# Side-chain swaps in a minibinder against a bifunctional adenylyltransferase

The target is the bifunctional nicotinamide mononucleotide adenylyltransferase/ADP-ribose pyrophosphatase from Eubacteriales.

Target sequence: MNANNEENTNWCQSVGGVVLKGNEVLLVRHTYGAGKGRLIIPGGYVKMQETPQAALRREVLEETTIVAEPAGLVGVRFNLKDWYAVFLMEYVSGTPNSDNRENSEALFMDINEAVKAADVPDLTRVILQGVIDNGGNALMNLPFISREKNGEYSYYGI

Starting binder sequence: SKFNLTEKEKELLQELKNEVKEIKADEKKLTTQNLQKTKKKYVKKAKEQGLNVIRIMVVARKIIEEILQ

Structure prediction before any mutation:
């Protein structure tokens, strides 16, 4: 009963956003590393005291100048380094402009063309195909009445 | 909200708004279960009517949050 101090994992927490504007999806073109020249969805790491939704709004705005709102959760990729939570997002406003630092390009592309594009990597392709096939079944952000004052949180469920 | 809602979407969301207000006004109905059922109901209606389900999910959540705050 008294053996109780096991350290938690130090996995990083990251998010990705499938921003939809009609039938178009927002993509960014990577400028370096193994993904150089590849089109991916915008995203990044979650900061201390930041929700995944806040991180998504921030990362999408910073990388592309697009304002978008998170909607449903469409997947989580786990590996030995991090979890990567992927959300559908609805376009609100803005015109895509890249940060010209980590990404050279930000654009909306027809999602059915994006899944065929040679420069879209495998994980991104699987994510986008899943949105095409099953995006209407994303886990919803469900209302939850809480008596506790623990700061902002959300519940995604069936 | 800055969303460009269609007239059908506005009508559906107004129905949701009225139902959530009724739930809030009645202590016996103001439960997590009833709020979740209501959101799911209107998302399903949006799907059946061929509306933008993702936009409805976002705006419905914002409406519920505003009423409950």
């Amino acid at each position: 009963m008294n053996a109780n101090n096991e350290e938690n994992t130090n996995w990083c927490q990251s998010v990705g956003g499938v921003v939809l504007k009609g039938n178009e999806v927002l993509l960014v073109r990577h400028t370096y590393g193994a993904g150089k020249g590849r089109l991916i969805i915008p995203g990044g790491y979650v900061k201390m005291q930041e929700t995944p939704q806040a991180a998504l709004r921030r990362e999408v705005l910073e990388e592309t100048t697009i304002v978008a709102e998170p909607a449903g959760l469409v997947g989580v990729r786990f590996n030995l380094k991090d979890w990567y939570a992927v959300f559908l997002m609805e376009y609100v406003s803005g015109t895509p402009n890249s940060d010209n630092r980590e990404n050279s390009e930000a654009l909306f592309m027809d999602i059915n063309e994006a899944v065929k594009a040679a420069d879209v990597p495998d994980l991104t392709r699987v994510i986008l195909q899943g949105v095409i096939d099953n995006g209407g079944n994303a886990l919803m952000n469900l209302p939850f009445i809480s008596r506790e004052k623990n700061g902002e949180y959300s519940y995604y469920g069936i | 909200s800055k969303f460009n809602l269609t007239e059908k979407e506005k009508e559906l969301l107004q129905e949701l708004k009225n139902e959530v207000k009724e739930i809030k006004a009645d202590e016996k109905k103001l439960t997590t279960q009833n709020l979740q059922k209501t959101k799911k109901k209107y998302v399903k209606k949006a799907k059946e009517q061929g509306l933008n389900v993702i936009r409805i999910m976002v705006v419905a959540r914002k409406i519920i949050e505003e009423i409950l705050q």

All structures and binding effects described here are predicted by computation, not measured in a laboratory.

## R61N

The R61N swap is predicted to hurt binding severely. In the starting design, which serves as the parent sequence, Arg61 of binder helix 3 lies against target Asn141 and Pro143. With asparagine, the binder cannot be placed reliably, perhaps because the shorter side chain fails to reach this target loop.

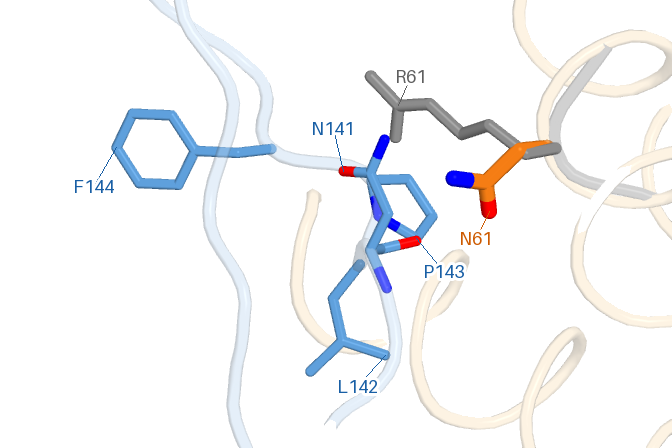
R61N overlaid on the parent's pose near target Asn141 and Pro143, with the old side chain gray, the new one orange and target residues blue. Each close-up shows one of several predicted models, with close polar atoms joined by dashes; the text counts only contacts that most of the models share.

## F3I+M57F

The candidate containing F3I+M57F is expected to bind far more loosely than the parent sequence. Binder Phe3, in a loop, ordinarily covers target Glu69, Glu90 and Val92, while Met57 in helix 3 meets target Met140. No dependable complex emerges, and neither swap can be blamed alone.

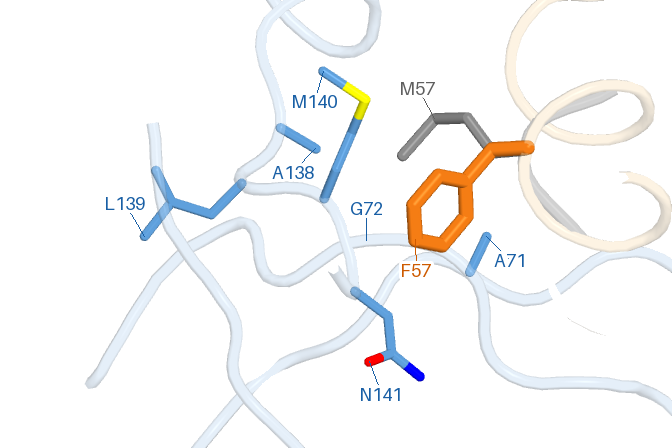
M57F overlaid on the parent's pose near target Ala71 and Met140.

## L35I+K40I

Variant L35I+K40I shows a large loss in computed affinity. In the parent's helix 2, Leu35 contacts target Pro143 and Ile145, while Lys40 lies along target Met140 and Leu142 and hydrogen-bonds to the Ile158 backbone. The candidate's placement is uncertain. Isoleucine lacks lysine's amine and suits helices less well, and either feature could contribute.

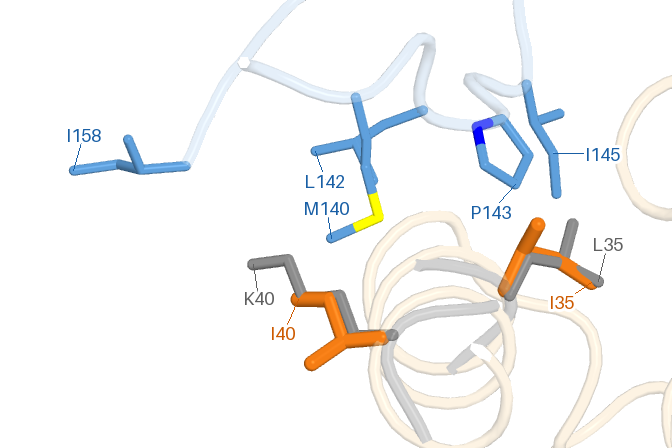
L35I+K40I overlaid on the parent's pose near target Met140, Pro143, Ile145 and Ile158.

## F3H+N52H

The predicted effect of F3H+N52H is roughly neutral, and the parent sequence stays. Binder His3 only grazes target Glu90 and Val92, and His52 gives up the hydrogen bond from loop residue Asn52 to target Glu90. Neither original interaction appears essential.

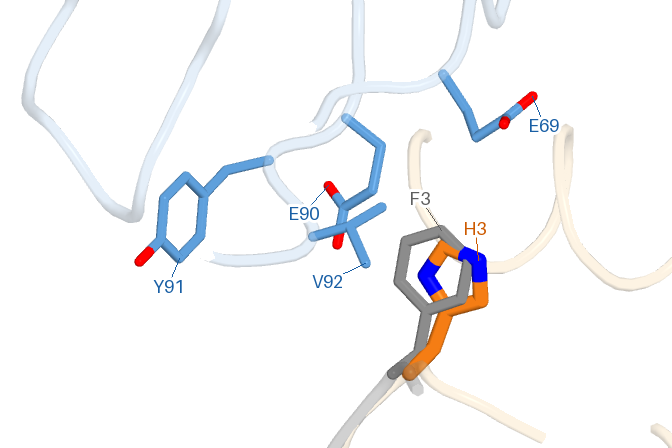
F3H beside target Glu69, Glu90 and Val92.

## I54V

The I54V variant is expected to gain substantial affinity, and it becomes the parent sequence. In binder helix 3, Ile54 rests on target Leu88, whereas valine touches both Leu88 and Glu90. Binder Met57 also reaches target Ala71, and binder Arg61 gains a hydrogen bond to target Asn141. Trimming one carbon may let the helix settle closer.

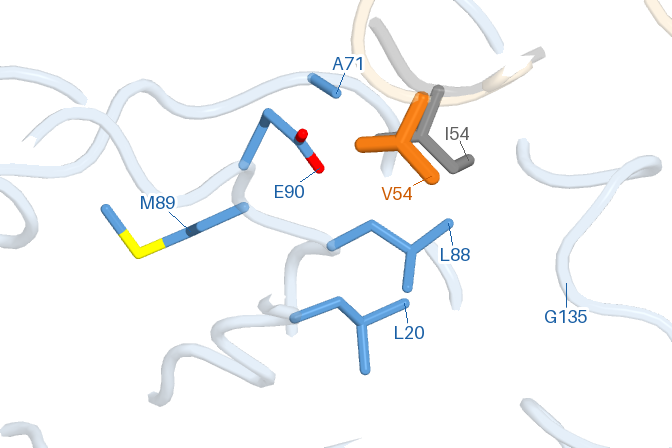
I54V beside target Ala71, Leu88 and Glu90.

## T32A+N52F

With T32A+N52F on the binder, modelled binding falls far below that of the new parent. Thr32 in binder helix 2 normally contacts target Phe144 and hydrogen-bonds to the Ile145 backbone, while binder Asn52 bonds to target Glu90. Both swaps remove polar groups, which may explain why no convincing arrangement is found.

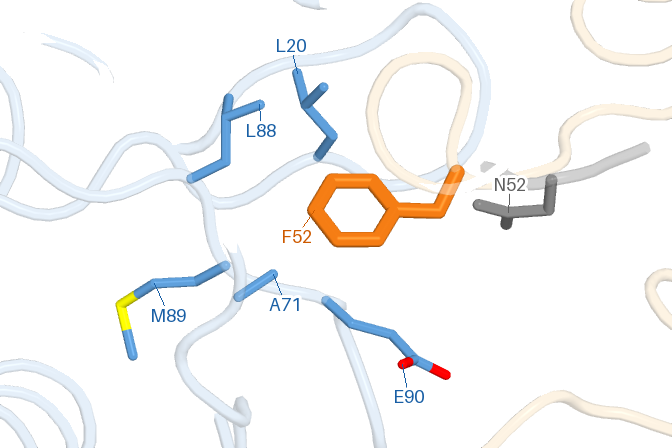
N52F near target Leu88 and Glu90.

## T31Y

The T31Y swap is predicted to hurt binding badly. Thr31, in a binder loop, only brushes target Ile145, and the tyrosine candidate has no reliable placement. So slight an original contact does not explain the loss.

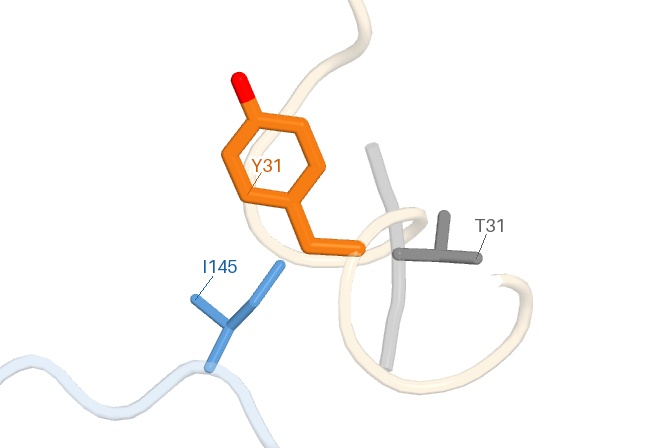
T31Y overlaid on the parent's pose beside target Ile145.

## Q36N

The sequence containing Q36N is expected to bind more loosely than its parent. Gln36 in binder helix 2 sits against target Leu142 and Pro143 and hydrogen-bonds to the Pro143 backbone. Asparagine keeps only the Leu142 contact, suggesting that its amide, on a chain one methylene shorter, cannot reach that backbone.

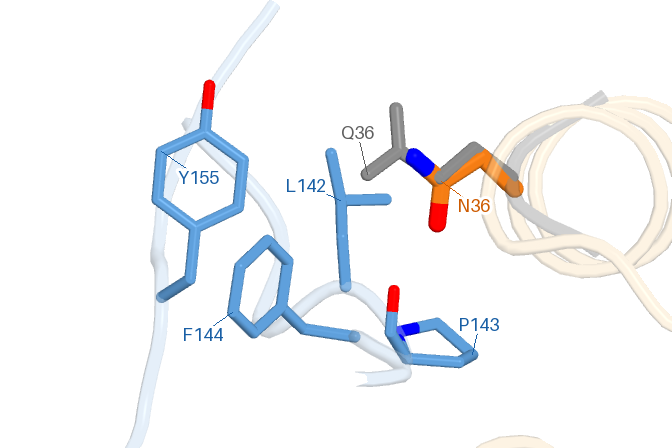
Q36N beside target Leu142 and Pro143.

## R55K+M57P

Variant R55K+M57P suffers a large loss in computed affinity. In binder helix 3, Lys55 still touches target Glu90 but lacks arginine's salt bridge, and Pro57 loses methionine's contacts with target Ala71 and Met140. Hydrogen bonds from binder Asn52 and Arg61 also disappear. Proline may distort the helix, although its effect is not isolated.

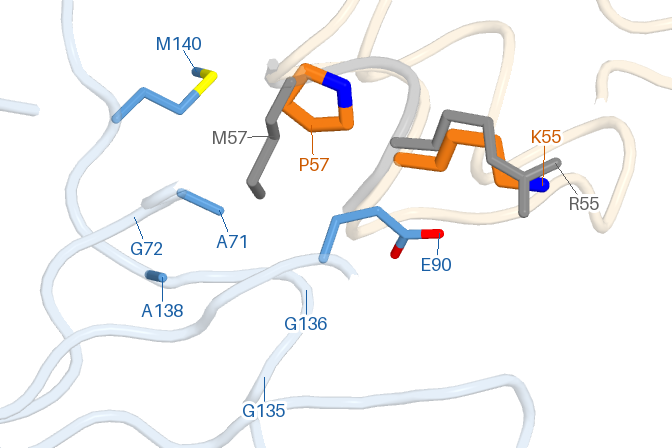
R55K+M57P near target Ala71, Glu90 and Met140.

## N52R+R61S

The predicted effect of N52R+R61S is strongly unfavorable. Binder Arg52 finds no lasting partner in place of the hydrogen bond to target Glu90. Binder Ser61 scarcely reaches target Asn141, whereas arginine bonds to it and also contacts Leu142 and Pro143. Either loss could matter.

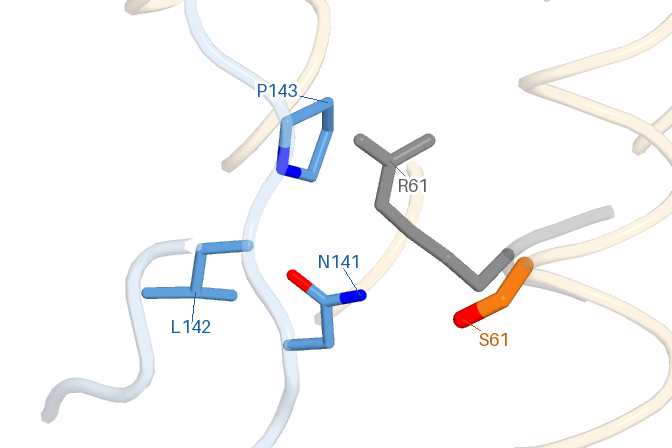
R61S beside target Asn141, Leu142 and Pro143.

## K2S+R61Q

The K2S+R61Q variant is expected to keep about the parent's affinity, and it is not carried forward. In the binder's opening loop, Ser2 loses lysine's salt bridge to target Glu69 and only skims Val92. Binder Gln61 retains contact with target Asn141 alone, without the hydrogen bond. Glutamine may have enough reach where asparagine and serine do not.

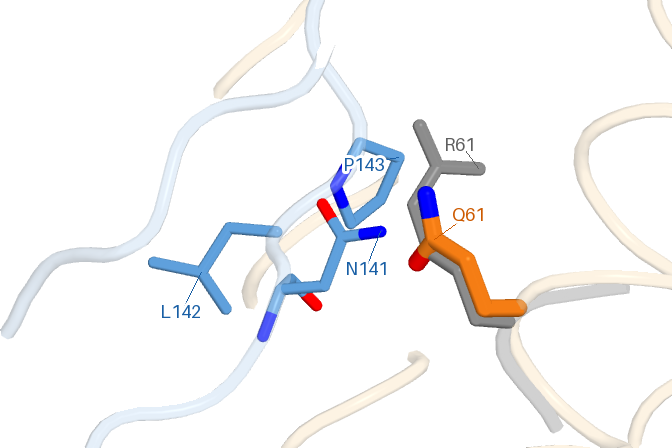
R61Q beside target Asn141, Leu142 and Pro143.

## M57H

With M57H on the binder, modelled binding drops steeply. Histidine keeps methionine's contact with target Met140 but loses Ala71, and binder Lys39 parts from target Met140. A flexible, nonpolar chain seems to fit this space better than a rigid ring.

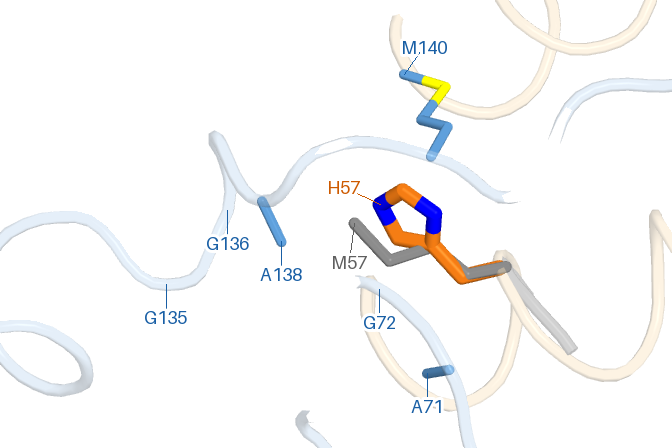
M57H near target Ala71 and Met140.

## R55D

The R55D swap is predicted to hurt binding greatly, leaving the binder's position unresolved. In the parent, Arg55 forms a salt bridge with target Glu90. Aspartate reverses the charge, probably turning attraction into repulsion.

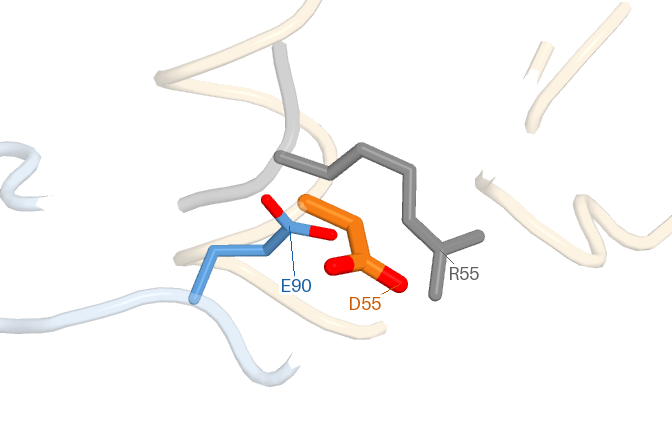
R55D with target Glu90.

## Q36E

The candidate containing Q36E is expected to bind far more loosely, and it yields no trustworthy complex. Glutamate matches binder Gln36 in length but cannot donate a hydrogen bond to the backbone carbonyl of target Pro143. It may also put an unwelcome charge beside target Leu142.

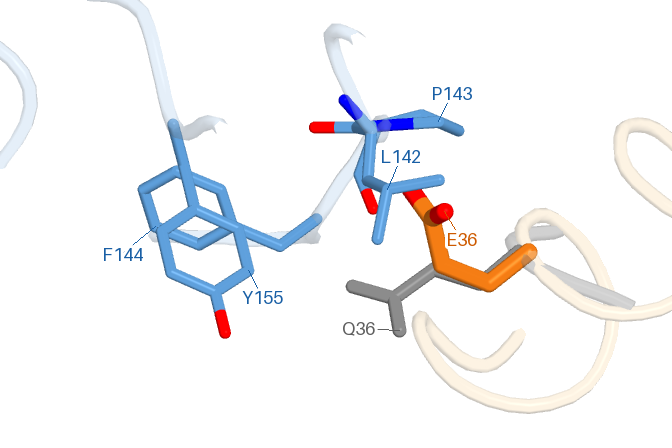
Q36E overlaid on the parent's pose near target Leu142 and Pro143.

## L35V+Q36L

Variant L35V+Q36L shows a large loss in computed affinity, with no well-defined binding mode. Valine shortens the binder side chain that meets target Pro143 and Ile145, and leucine removes the amide that bonds to the Pro143 backbone. The result fits the other Gln36 swaps, though Val35 may share responsibility.

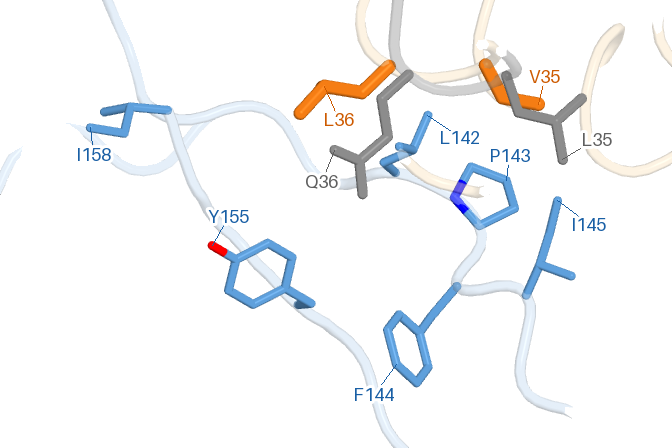
L35V+Q36L near target Leu142, Pro143 and Ile145.

## R61Y

The predicted effect of R61Y is highly unfavorable. Binder Arg61 lies along target Asn141, Leu142 and Pro143, but the tyrosine candidate cannot be positioned with confidence. Its hydroxyl-bearing ring may fit poorly among the parent's neighboring side chains.

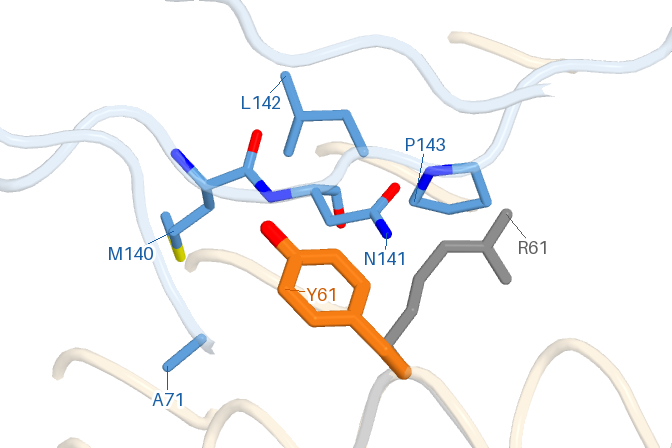
R61Y overlaid on the parent's pose near target Asn141, Leu142 and Pro143.

## K39L+R61F

The K39L+R61F variant is expected to roughly match the parent's affinity, and the parent is retained. In binder helix 2, Leu39 keeps target Met140 but loses lysine's Pro143 contact and hydrogen bond to the Asn141 backbone. Binder Phe61 rests against target Asn141 and Pro143. A ring can therefore be tolerated here, possibly because it lacks tyrosine's hydroxyl or because Leu39 accompanies it.

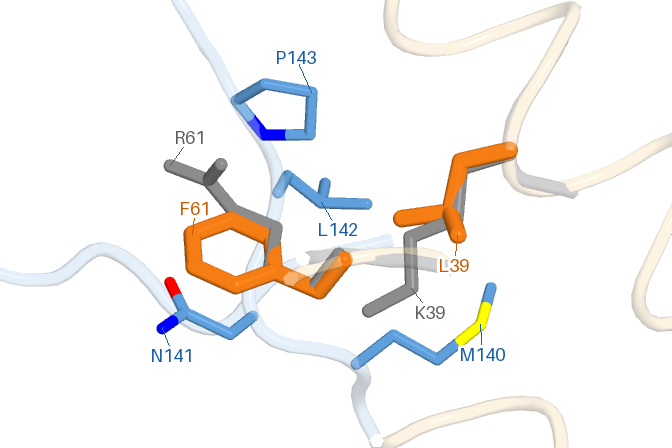
K39L+R61F beside target Met140, Asn141 and Pro143.

## K39Y+Q49E

With K39Y+Q49E on the binder, modelled binding rises above the parent's, and both swaps are kept. Binder Tyr39 gives up the hydrogen bond to the target Asn141 backbone but adds Leu142 to its contacts with Met140 and Pro143. Binder Arg61 shifts its hydrogen bond onto that backbone. Position 49, also in binder helix 2, has no stable target contact before or after, so the broad tyrosine ring is the likelier cause, although no candidate isolates it.

Binder Lys62 also meets target Glu69 and approaches the like-charged target Arg57. This occurs in several poorer candidates too, so it is unlikely to explain the gain.

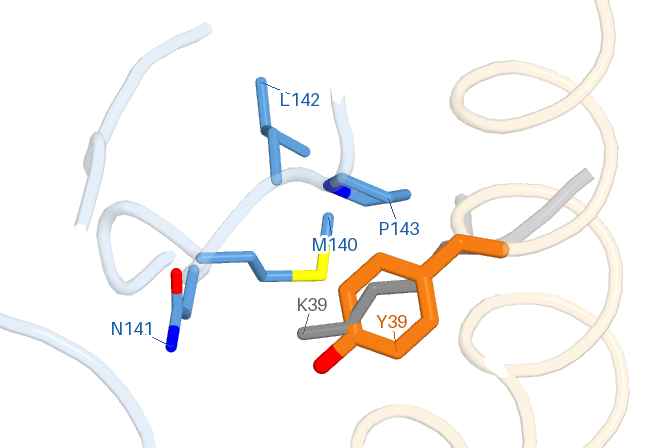
K39Y beside target Met140, Leu142 and Pro143.

## The final sequence and the target's preferences

The best design overall carries K39Y+Q49E+I54V. It is predicted to bind far better than the starting design, and its interface is modelled with confidence.

Final binder sequence: SKFNLTEKEKELLQELKNEVKEIKADEKKLTTQNLQKTYKKYVKKAKEEGLNVVRIMVVARKIIEEILQ

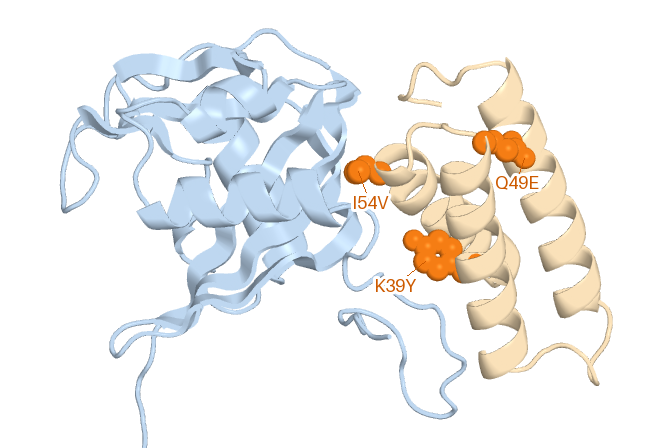
The whole final complex, with the target pale blue, the binder pale orange and side chains that differ from the start as orange spheres.

Along the target loop from Met140 to Ile145, the predictions favor nonpolar contact combined with hydrogen bonds to the backbone. Binder position 36 appears to need both the length and the donor amide of glutamine, and tyrosine seems to suit position 39. Binder Thr32, Leu35 and Lys40 are worth retaining, although the evidence comes only from paired swaps. Binder position 61 accepts arginine and, in the pairs tried, glutamine or phenylalanine.

Against the target's strands, the predictions favor a small valine at binder position 54 beside target Leu88, arginine at 55 to pair with target Glu90, and a flexible methionine at 57 spanning target Ala71 and Met140. The contacts of binder Lys2, Phe3 and Asn52 appear less critical.

The predictions argue against acidic residues at binder positions 36 and 55, rings or proline at 57, short polar side chains at 61, and tyrosine introduced alone at 31 or 61.